# Reshaping a nanobody against a DUF4440 protein

Let's begin with the surface our binder covers. The target is a DUF4440 domain-containing protein, and here its helices, strands and loops present a mixture of aromatic, aliphatic and charged side chains. Our binder is a nanobody, which reaches this surface mainly through its third binding loop, CDR3.

The target sequence: MDQSLVDRMWEYLNAGLAMDVEALDALYDPEFENVRFDGAGQVVTLVKEQFMARFRAVRAQGQRVGETLDDVSFLTTSEYGGQGTIVMRRAEEGVPVLYTFVWRREQGRWTTLVREFTFEQDLSGLLAMVRAAG

The starting nanobody: QVQLVESGGGLVQAGGSLRLSCAASGRIISIERLGWFRQAPGKERDIVAAIRVSNGNTYYADSVKGRFTISRDNAKNTVYLQMNSLKPEDTAVYYCNARLYGVAPNFNVDSWGQGTQVTVSS

The predicted pose of the binder on its target:
Amino acid sequence: MDQSLVDRMWEYLNAGLAMDVEALDALYDPEFENVRFDGAGQVVTLVKEQFMARFRAVRAQGQRVGETLDDVSFLTTSEYGGQGTIVMRRAEEGVPVLYTFVWRREQGRWTTLVREFTFEQDLSGLLAMVRAAG
Amino acid sequence: QVQLVESGGGLVQAGGSLRLSCAASGRIISIERLGWFRQAPGKERDIVAAIRVSNGNTYYADSVKGRFTISRDNAKNTVYLQMNSLKPEDTAVYYCNARLYGVAPNFNVDSWGQGTQVTVSS
Repeated sequence: MDQSLVDRMWEYLNAGLAMDVEALDALYDPEFENVRFDGAGQVVTLVKEQFMARFRAVRAQGQRVGETLDDVSFLTTSEYGGQGTIVMRRAEEGVPVLYTFVWRREQGRWTTLVREFTFEQDLSGLLAMVRAAG
Repeated sequence: QVQLVESGGGLVQAGGSLRLSCAASGRIISIERLGWFRQAPGKERDIVAAIRVSNGNTYYADSVKGRFTISRDNAKNTVYLQMNSLKPEDTAVYYCNARLYGVAPNFNVDSWGQGTQVTVSS
């Protein structure tokens, strides 16, 4: 387990919990994508500008994203070709969600989050919401 | 963006039943999951039951399995908690909760109702 990558993940998650939109904007790669998929083979891809628009809207409404990180655990890290991969597990109401994050390493530092791949139980509702919003 | 209003709490004797209701309004399409939480005096807020909007899958805390049932009326945007075989330890303020679809990994927005008191007398 690469502790430097785990530490960077905590910085990212805590920036989200603090609604630090400027820090989040700086750490997401301009070409960042979050690929979400489910057991039925449904797939949705979300991009950085969708993430940042949502964070800004939530902060403008005086709301927060998340309340605690107590259910977070990190399962493994792997490094190849200047990129680090970390697998994170969360479990809410007994339902596990698995996340894979890909970070770019530059001059010994994990600088930017470039990809996320997330397995969810059922994407039907998210797909409907994304299609309605355009 | 989402408002939740609970009703149906009250005083009931042990072994009795109550049905809680929670009406949701606002941006309903954004709701991923509706749920009930409870908080007894001096205790932390704990999950009781939840229902996923897209597929109706349910979750129950072990302490209420077999006694409580969560259900949803999609036409009225209302979620219900049927509480049977009530015990004094079920006494708490019950809160309706809506989890909204997240914009980033593990970053979800929750909306909470005002809470409704349930008191179970022996």

Every structure and outcome we discuss is computed by a prediction model, and real binding may differ. Residues are numbered sequentially along each chain, without a special antibody scheme. Each round mutates the best design so far, which we call the template.

## 1. R99V and P105D

We start in CDR3, where Arg99 forms a salt bridge with the target's Glu92, and Pro105 rests against the target's Phe51, Tyr99 and Glu116. Provided R99V and P105D are present, the binder's hold is predicted to loosen. The model cannot place this variant reliably. Losing the salt bridge or proline's rigidity could matter, but we cannot separate the two.

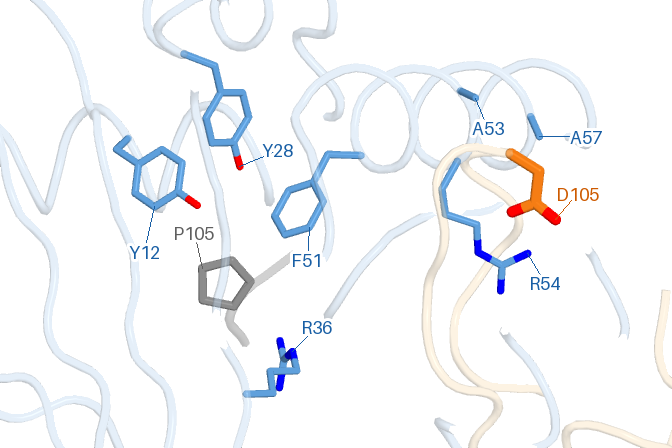
P105D, laid onto the template's pose near the target's Tyr12, Arg36, Phe51 and Arg54, with the old side chain gray, the new one orange and target residues blue. Only one of the repeated predictions is pictured each time, with dashes for its possible hydrogen bonds; only those that persist from model to model count as bonds in the text.

## 2. I29F and V109A

Ile29, in CDR1, grazes the target's Ala128, Met129 and Ala132, while Val109, in CDR3, leans on the target's Val58 and Val65. The I29F, V109A variant shows poorer predicted binding. No dependable pose emerges. Phenylalanine may be too bulky, alanine too small, or both.

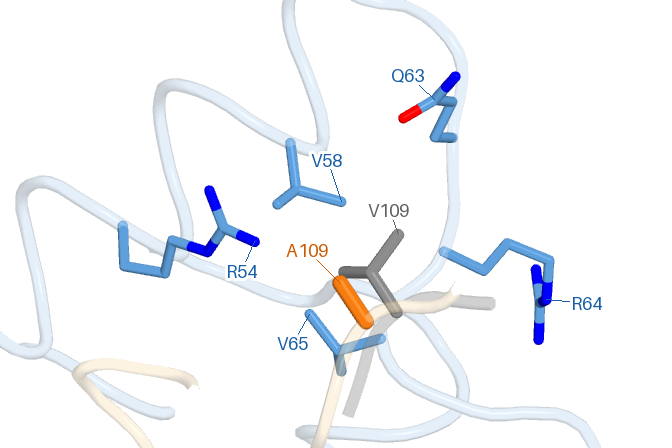
V109A beside the target's Val58, Gln63 and Val65.

## 3. N55T

In CDR2, Asn55 hydrogen-bonds to the target's Asp122. With N55T in place, the binder is expected to roughly match the template. Threonine touches Asp122 without that bond, and the binder's Arg52 gains a salt bridge to the target's Glu93. The hydrogen bond seems dispensable, and we keep our template.

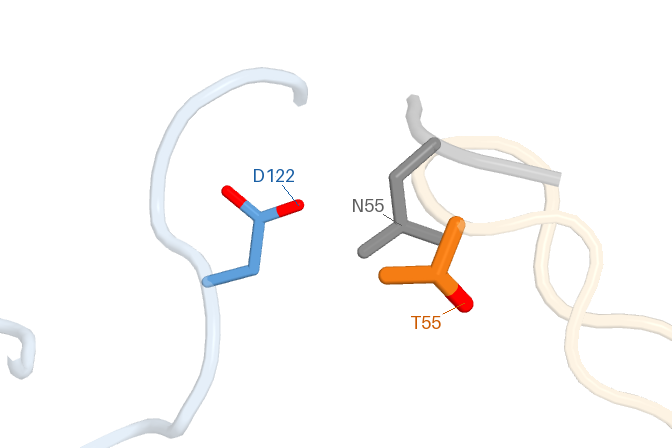
N55T beside the target's Asp122.

## 4. R27E and R33K

Both arginines belong to CDR1. Arg27 lies near a like charge, the target's Arg54, and Arg33 forms a salt bridge with the target's Glu93. Here's what R27E and R33K do together: they leave predicted affinity about unchanged. Glu27 finds no steady partner. Lys33 bridges to both Glu92 and Glu93, but the binder's Glu32 now approaches Glu92 too, so attraction and repulsion may cancel.

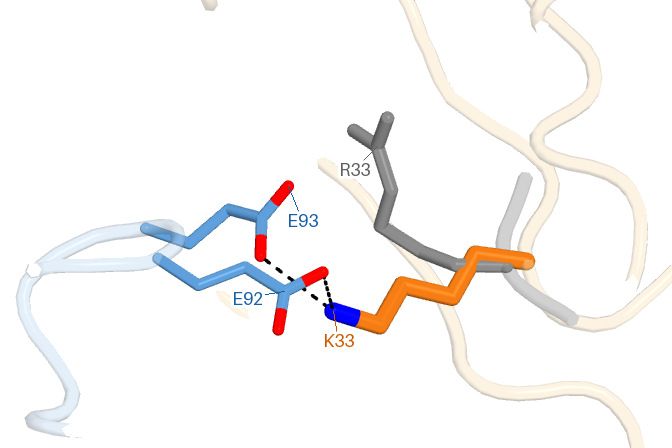
R33K with the target's Glu92 and Glu93.

## 5. Y101H

Back in CDR3, Tyr101 lies against a target helix at Gly125, Leu126 and Met129. Y101H renders the binder less potent at binding, in the prediction. Its placement becomes uncertain. Histidine is smaller and more polar, and probably covers this greasy patch less well.

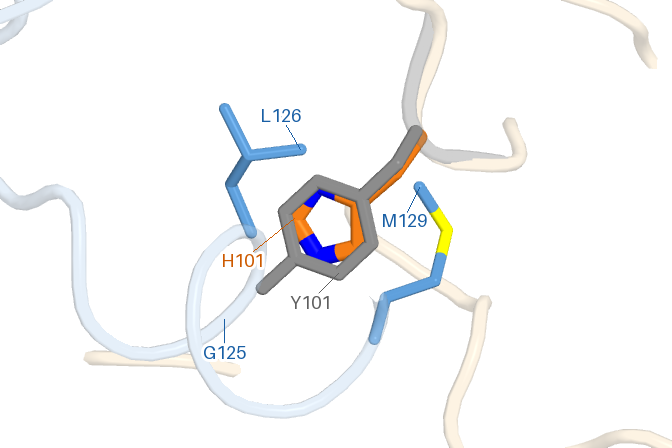
Y101H by the target's Gly125, Leu126 and Met129.

## 6. I29L

We return to Ile29 and its light contact with the target's Ala128, Met129 and Ala132. I29L on the binder leaves predicted binding roughly flat against the template. Leucine still brushes Met129 and Ala132, as we might expect for a similar side chain at the rim.

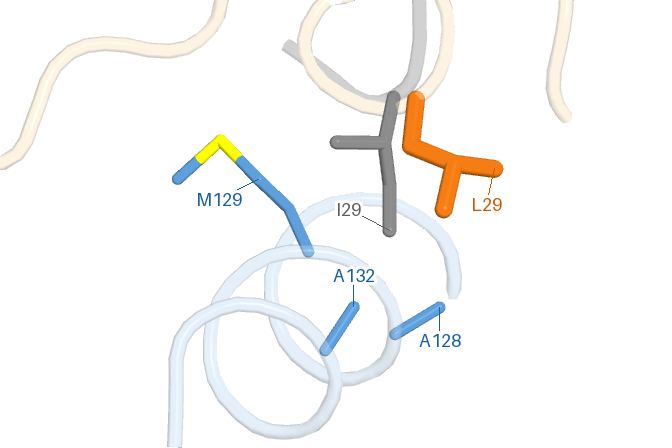
I29L near the target's Ala128, Met129 and Ala132.

## 7. R99K and A104P

In CDR3, Arg99 pairs with the target's Glu92, and Ala104 nestles against the target's Phe51 and Phe55. Provided R99K and A104P are present, we expect the binder's grip to weaken. The model settles on no trustworthy arrangement. Lysine keeps the charge but changes its geometry, while proline constrains the backbone, and either could be responsible.

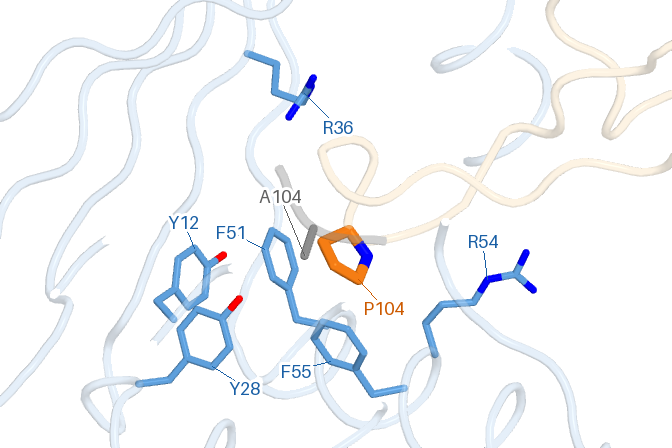
A104P near the target's Phe51, Arg54 and Phe55.

## 8. N55E

Now the binder's Asn55, hydrogen-bonded to the target's Asp122, becomes an acid. The N55E variant shows essentially unchanged binding in the model. Glutamate touches Asp122 despite their shared charge, and the binder's Gln1 gains a hydrogen bond to the target's Gln61. As with threonine, this position seems forgiving.

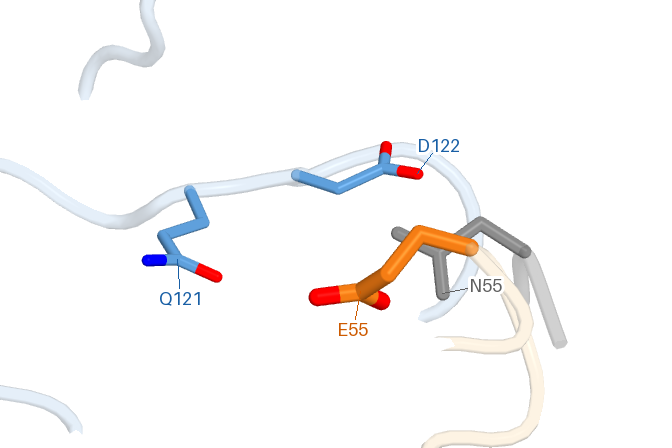
N55E beside the target's Gln121 and Asp122.

## 9. Y59K

Tyr59, by CDR2, rests against the target's Glu93. With Y59K in place, the binder is predicted to underperform the template, and its pose is unresolved. A positive charge beside a glutamate looks attractive on paper, but the ring's broad surface may matter more. We still have our starting template.

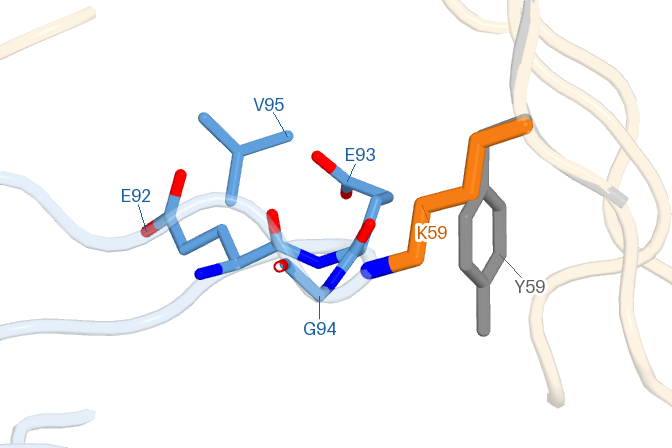
Y59K, laid onto the template's pose, near the target's Glu92, Glu93 and Val95.

## 10. N108G

Asn108, in CDR3, makes a backbone-to-backbone hydrogen bond with the target's Gly66. Here's what N108G does: it raises predicted affinity. Glycine itself only skims the target's Arg64, Val65 and Gly66. Further back along the loop, though, Gly102 gains a backbone hydrogen bond to the target's Arg36, and Val103 reaches the target's Leu46. Glycine's flexibility may let the loop settle differently. This variant becomes our template.

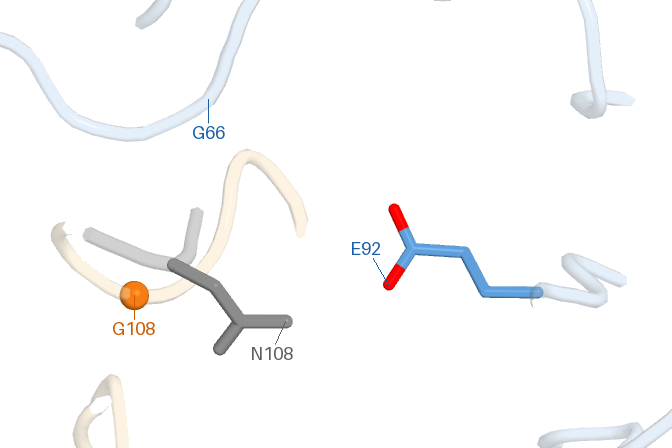
N108G with the target's Gly66 and Glu92.

## 11. F107I

In this template, the neighboring Phe107 only brushes the target's Val65. F107I renders the binder less potent in the prediction. Isoleucine meets the target's Phe55, the binder's Pro105 reaches the target's Met88, and the binder's Asn106 hydrogen-bonds to the backbone of the target's Tyr12. The bond from Gly102 to the target's Arg36 disappears. These contacts don't clearly explain the result, though a branched side chain may fit less well than a ring.

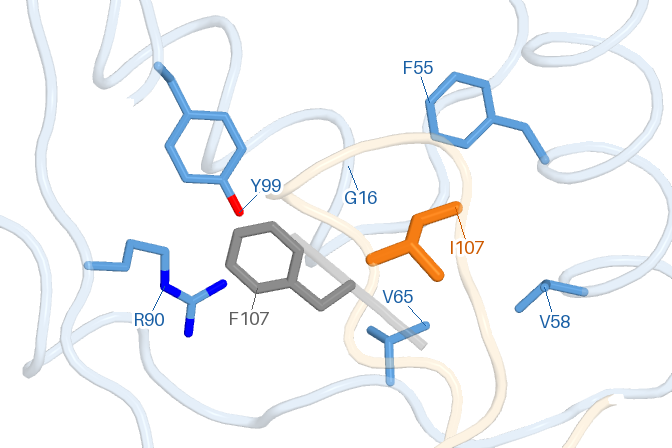
F107I among the target's Gly16, Phe55, Val58 and Val65.

## 12. N106H and F107I

In CDR3, Asn106 lightly touches the target's Leu13 and Arg90, and Phe107 grazes the target's Val65. N106H with F107I sends predicted binding down against the template. His106 lies against the target's Tyr12, Leu13 and Gly16, and Ile107 against its Met19, Phe55 and Val65, while the binder's Gly102 again loses its bond to Arg36. Since F107I also falls short alone, we can say only that histidine does not rescue it.

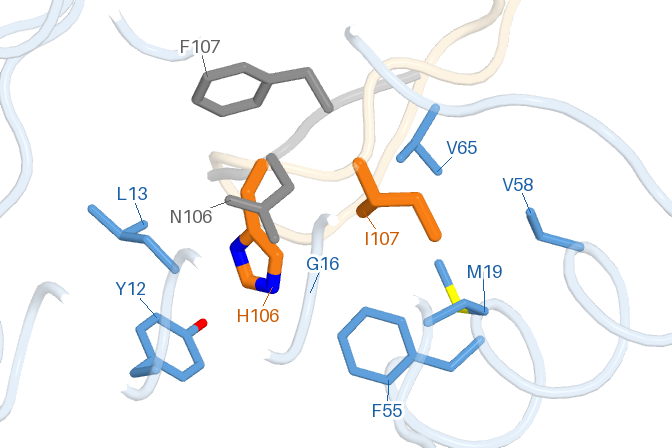
N106H and F107I among the target's Tyr12, Leu13, Met19, Phe55 and Val65.

## 13. Y101L and G102L

The binder's Tyr101 covers the target's Gly125, Leu126 and Met129, and the backbones of Tyr101 and Gly102 hydrogen-bond to the target's Arg54 and Arg36, respectively. Provided Y101L and G102L are present, the modelled hold loosens sharply. No credible pose remains. Removing the ring could cost packing, and replacing glycine could crowd the loop.

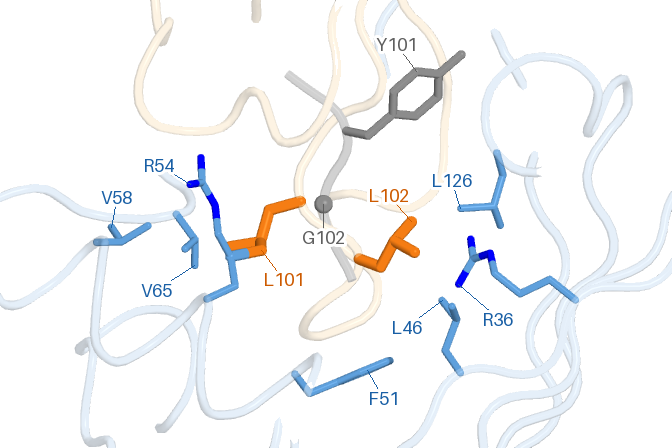
Y101L and G102L near the target's Arg36, Leu46, Phe51, Arg54 and Leu126.

## 14. S30T

Ser30, in CDR1, just reaches the target's Met129. The S30T variant shows about the same predicted binding. Threonine sits more fully against Met129, probably through its extra methyl group, but that is not enough to change our template.

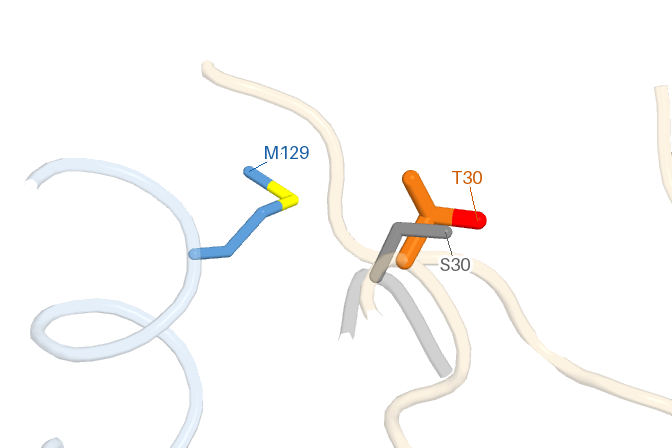
S30T beside the target's Met129.

## 15. V109Q

The binder's Val109 sits against the target's Val58. With V109Q in place, the binder is predicted to fall far behind the template, and the model cannot position it with confidence. A longer, polar side chain probably suits this hydrophobic spot poorly.

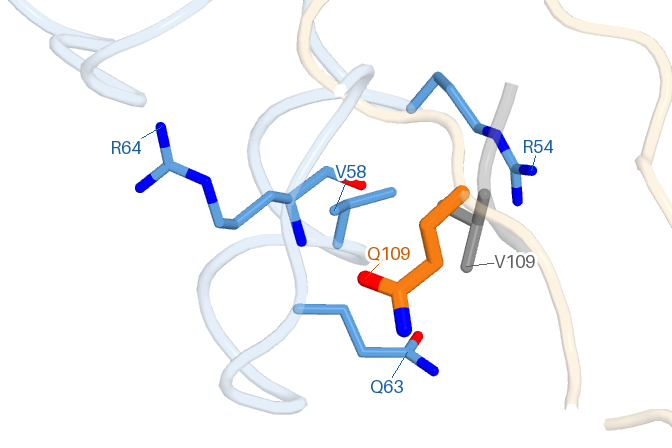
V109Q, laid onto the template's pose, near the target's Arg54, Val58 and Gln63.

## 16. Y101N

Again we take the binder's Tyr101, whose ring lies on the target's Gly125, Leu126 and Met129. Here's what Y101N does: it greatly lowers predicted affinity, leaving the pose uncertain. Together with the histidine and leucine variants, this suggests a need for a large, mostly hydrophobic ring.

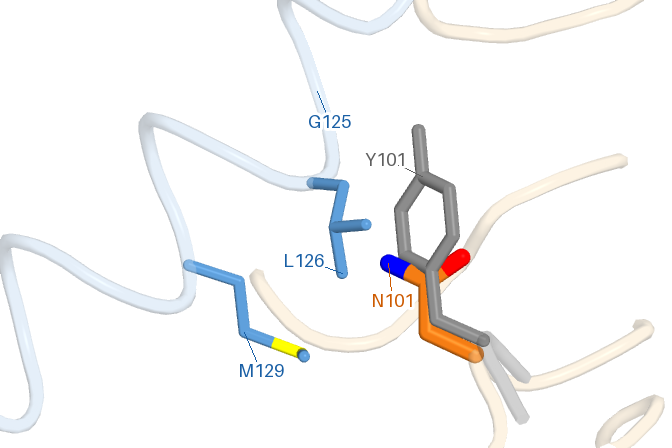
Y101N, laid onto the template's pose, by the target's Gly125, Leu126 and Met129.

## 17. P105D and N106Y

In CDR3, Pro105 rests on the target's Tyr99, and Asn106 makes slight contact with the target's Leu13 and Arg90. P105D and N106Y render the binder far more potent at binding, as modelled.

Asp105 forms salt bridges with the target's Arg36 and Arg90 and hydrogen-bonds to its Tyr99, despite the nearby Glu92. Tyr106 fits among the target's Tyr12, Leu13, Met88, Tyr99 and Phe101, and hydrogen-bonds to Tyr12 and Glu116. These gains plausibly outweigh the lost backbone bonds from the binder's Gly102 and Val103 to Arg36. Neither mutation is tested alone, and P105D also appears in the unsuccessful first round, so the credit goes to the pair. We carry both forward.

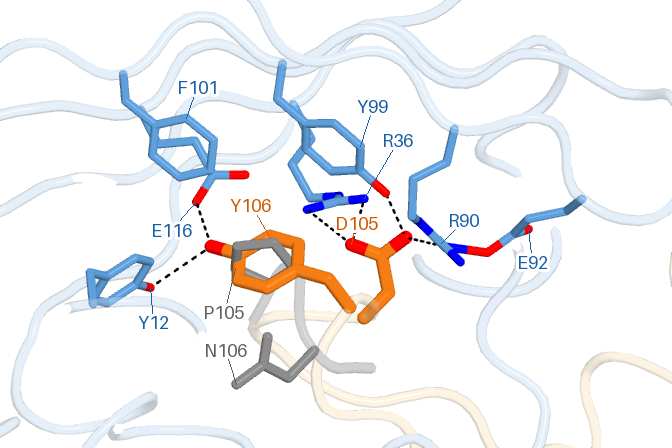
P105D and N106Y among the target's Tyr12, Arg36, Arg90, Tyr99, Phe101 and Glu116.

## What this target wants

Our best design carries P105D, N106Y and N108G. Its predicted binding is far better than the start's, although the modelled interface is only moderately confident.

The final nanobody: QVQLVESGGGLVQAGGSLRLSCAASGRIISIERLGWFRQAPGKERDIVAAIRVSNGNTYYADSVKGRFTISRDNAKNTVYLQMNSLKPEDTAVYYCNARLYGVADYFGVDSWGQGTQVTVSS

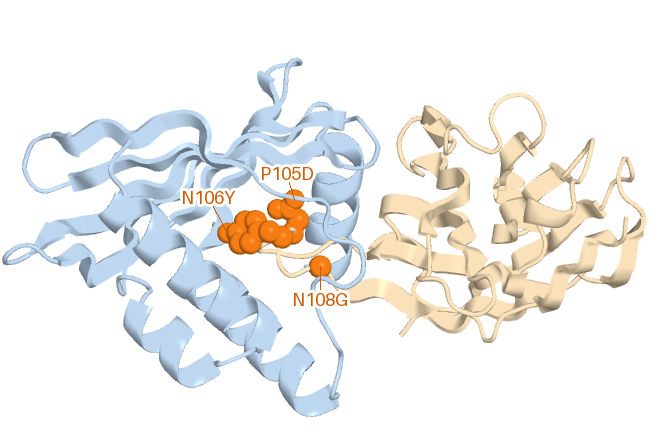
The final complex, with the target pale blue, the binder pale orange and the side chains that differ from the start as orange spheres.

The predictions favor an interface carried by CDR3. They favor tyrosine at binder position 101, over the target's Leu126 and Met129, and phenylalanine at 107, which ends up among the target's Tyr12, Leu13, Leu17, Phe55 and Val65. They favor aspartate at 105 together with tyrosine at 106, matching the target's arginines and its aromatic pocket, then a flexible glycine at 108 and a compact, hydrophobic valine at 109.

Toward the target's Glu92 and Glu93, the favored design keeps the binder's Tyr59 and positive charges at 33 and 99, although 99 is only ever changed alongside another position. Binder positions 29, 30 and 55 tolerate the single swaps tried, without predicted gain. The predictions argue against smaller polar residues at 101, isoleucine at 107, glutamine at 109 and lysine at 59, and against assuming that more contacts mean a better design.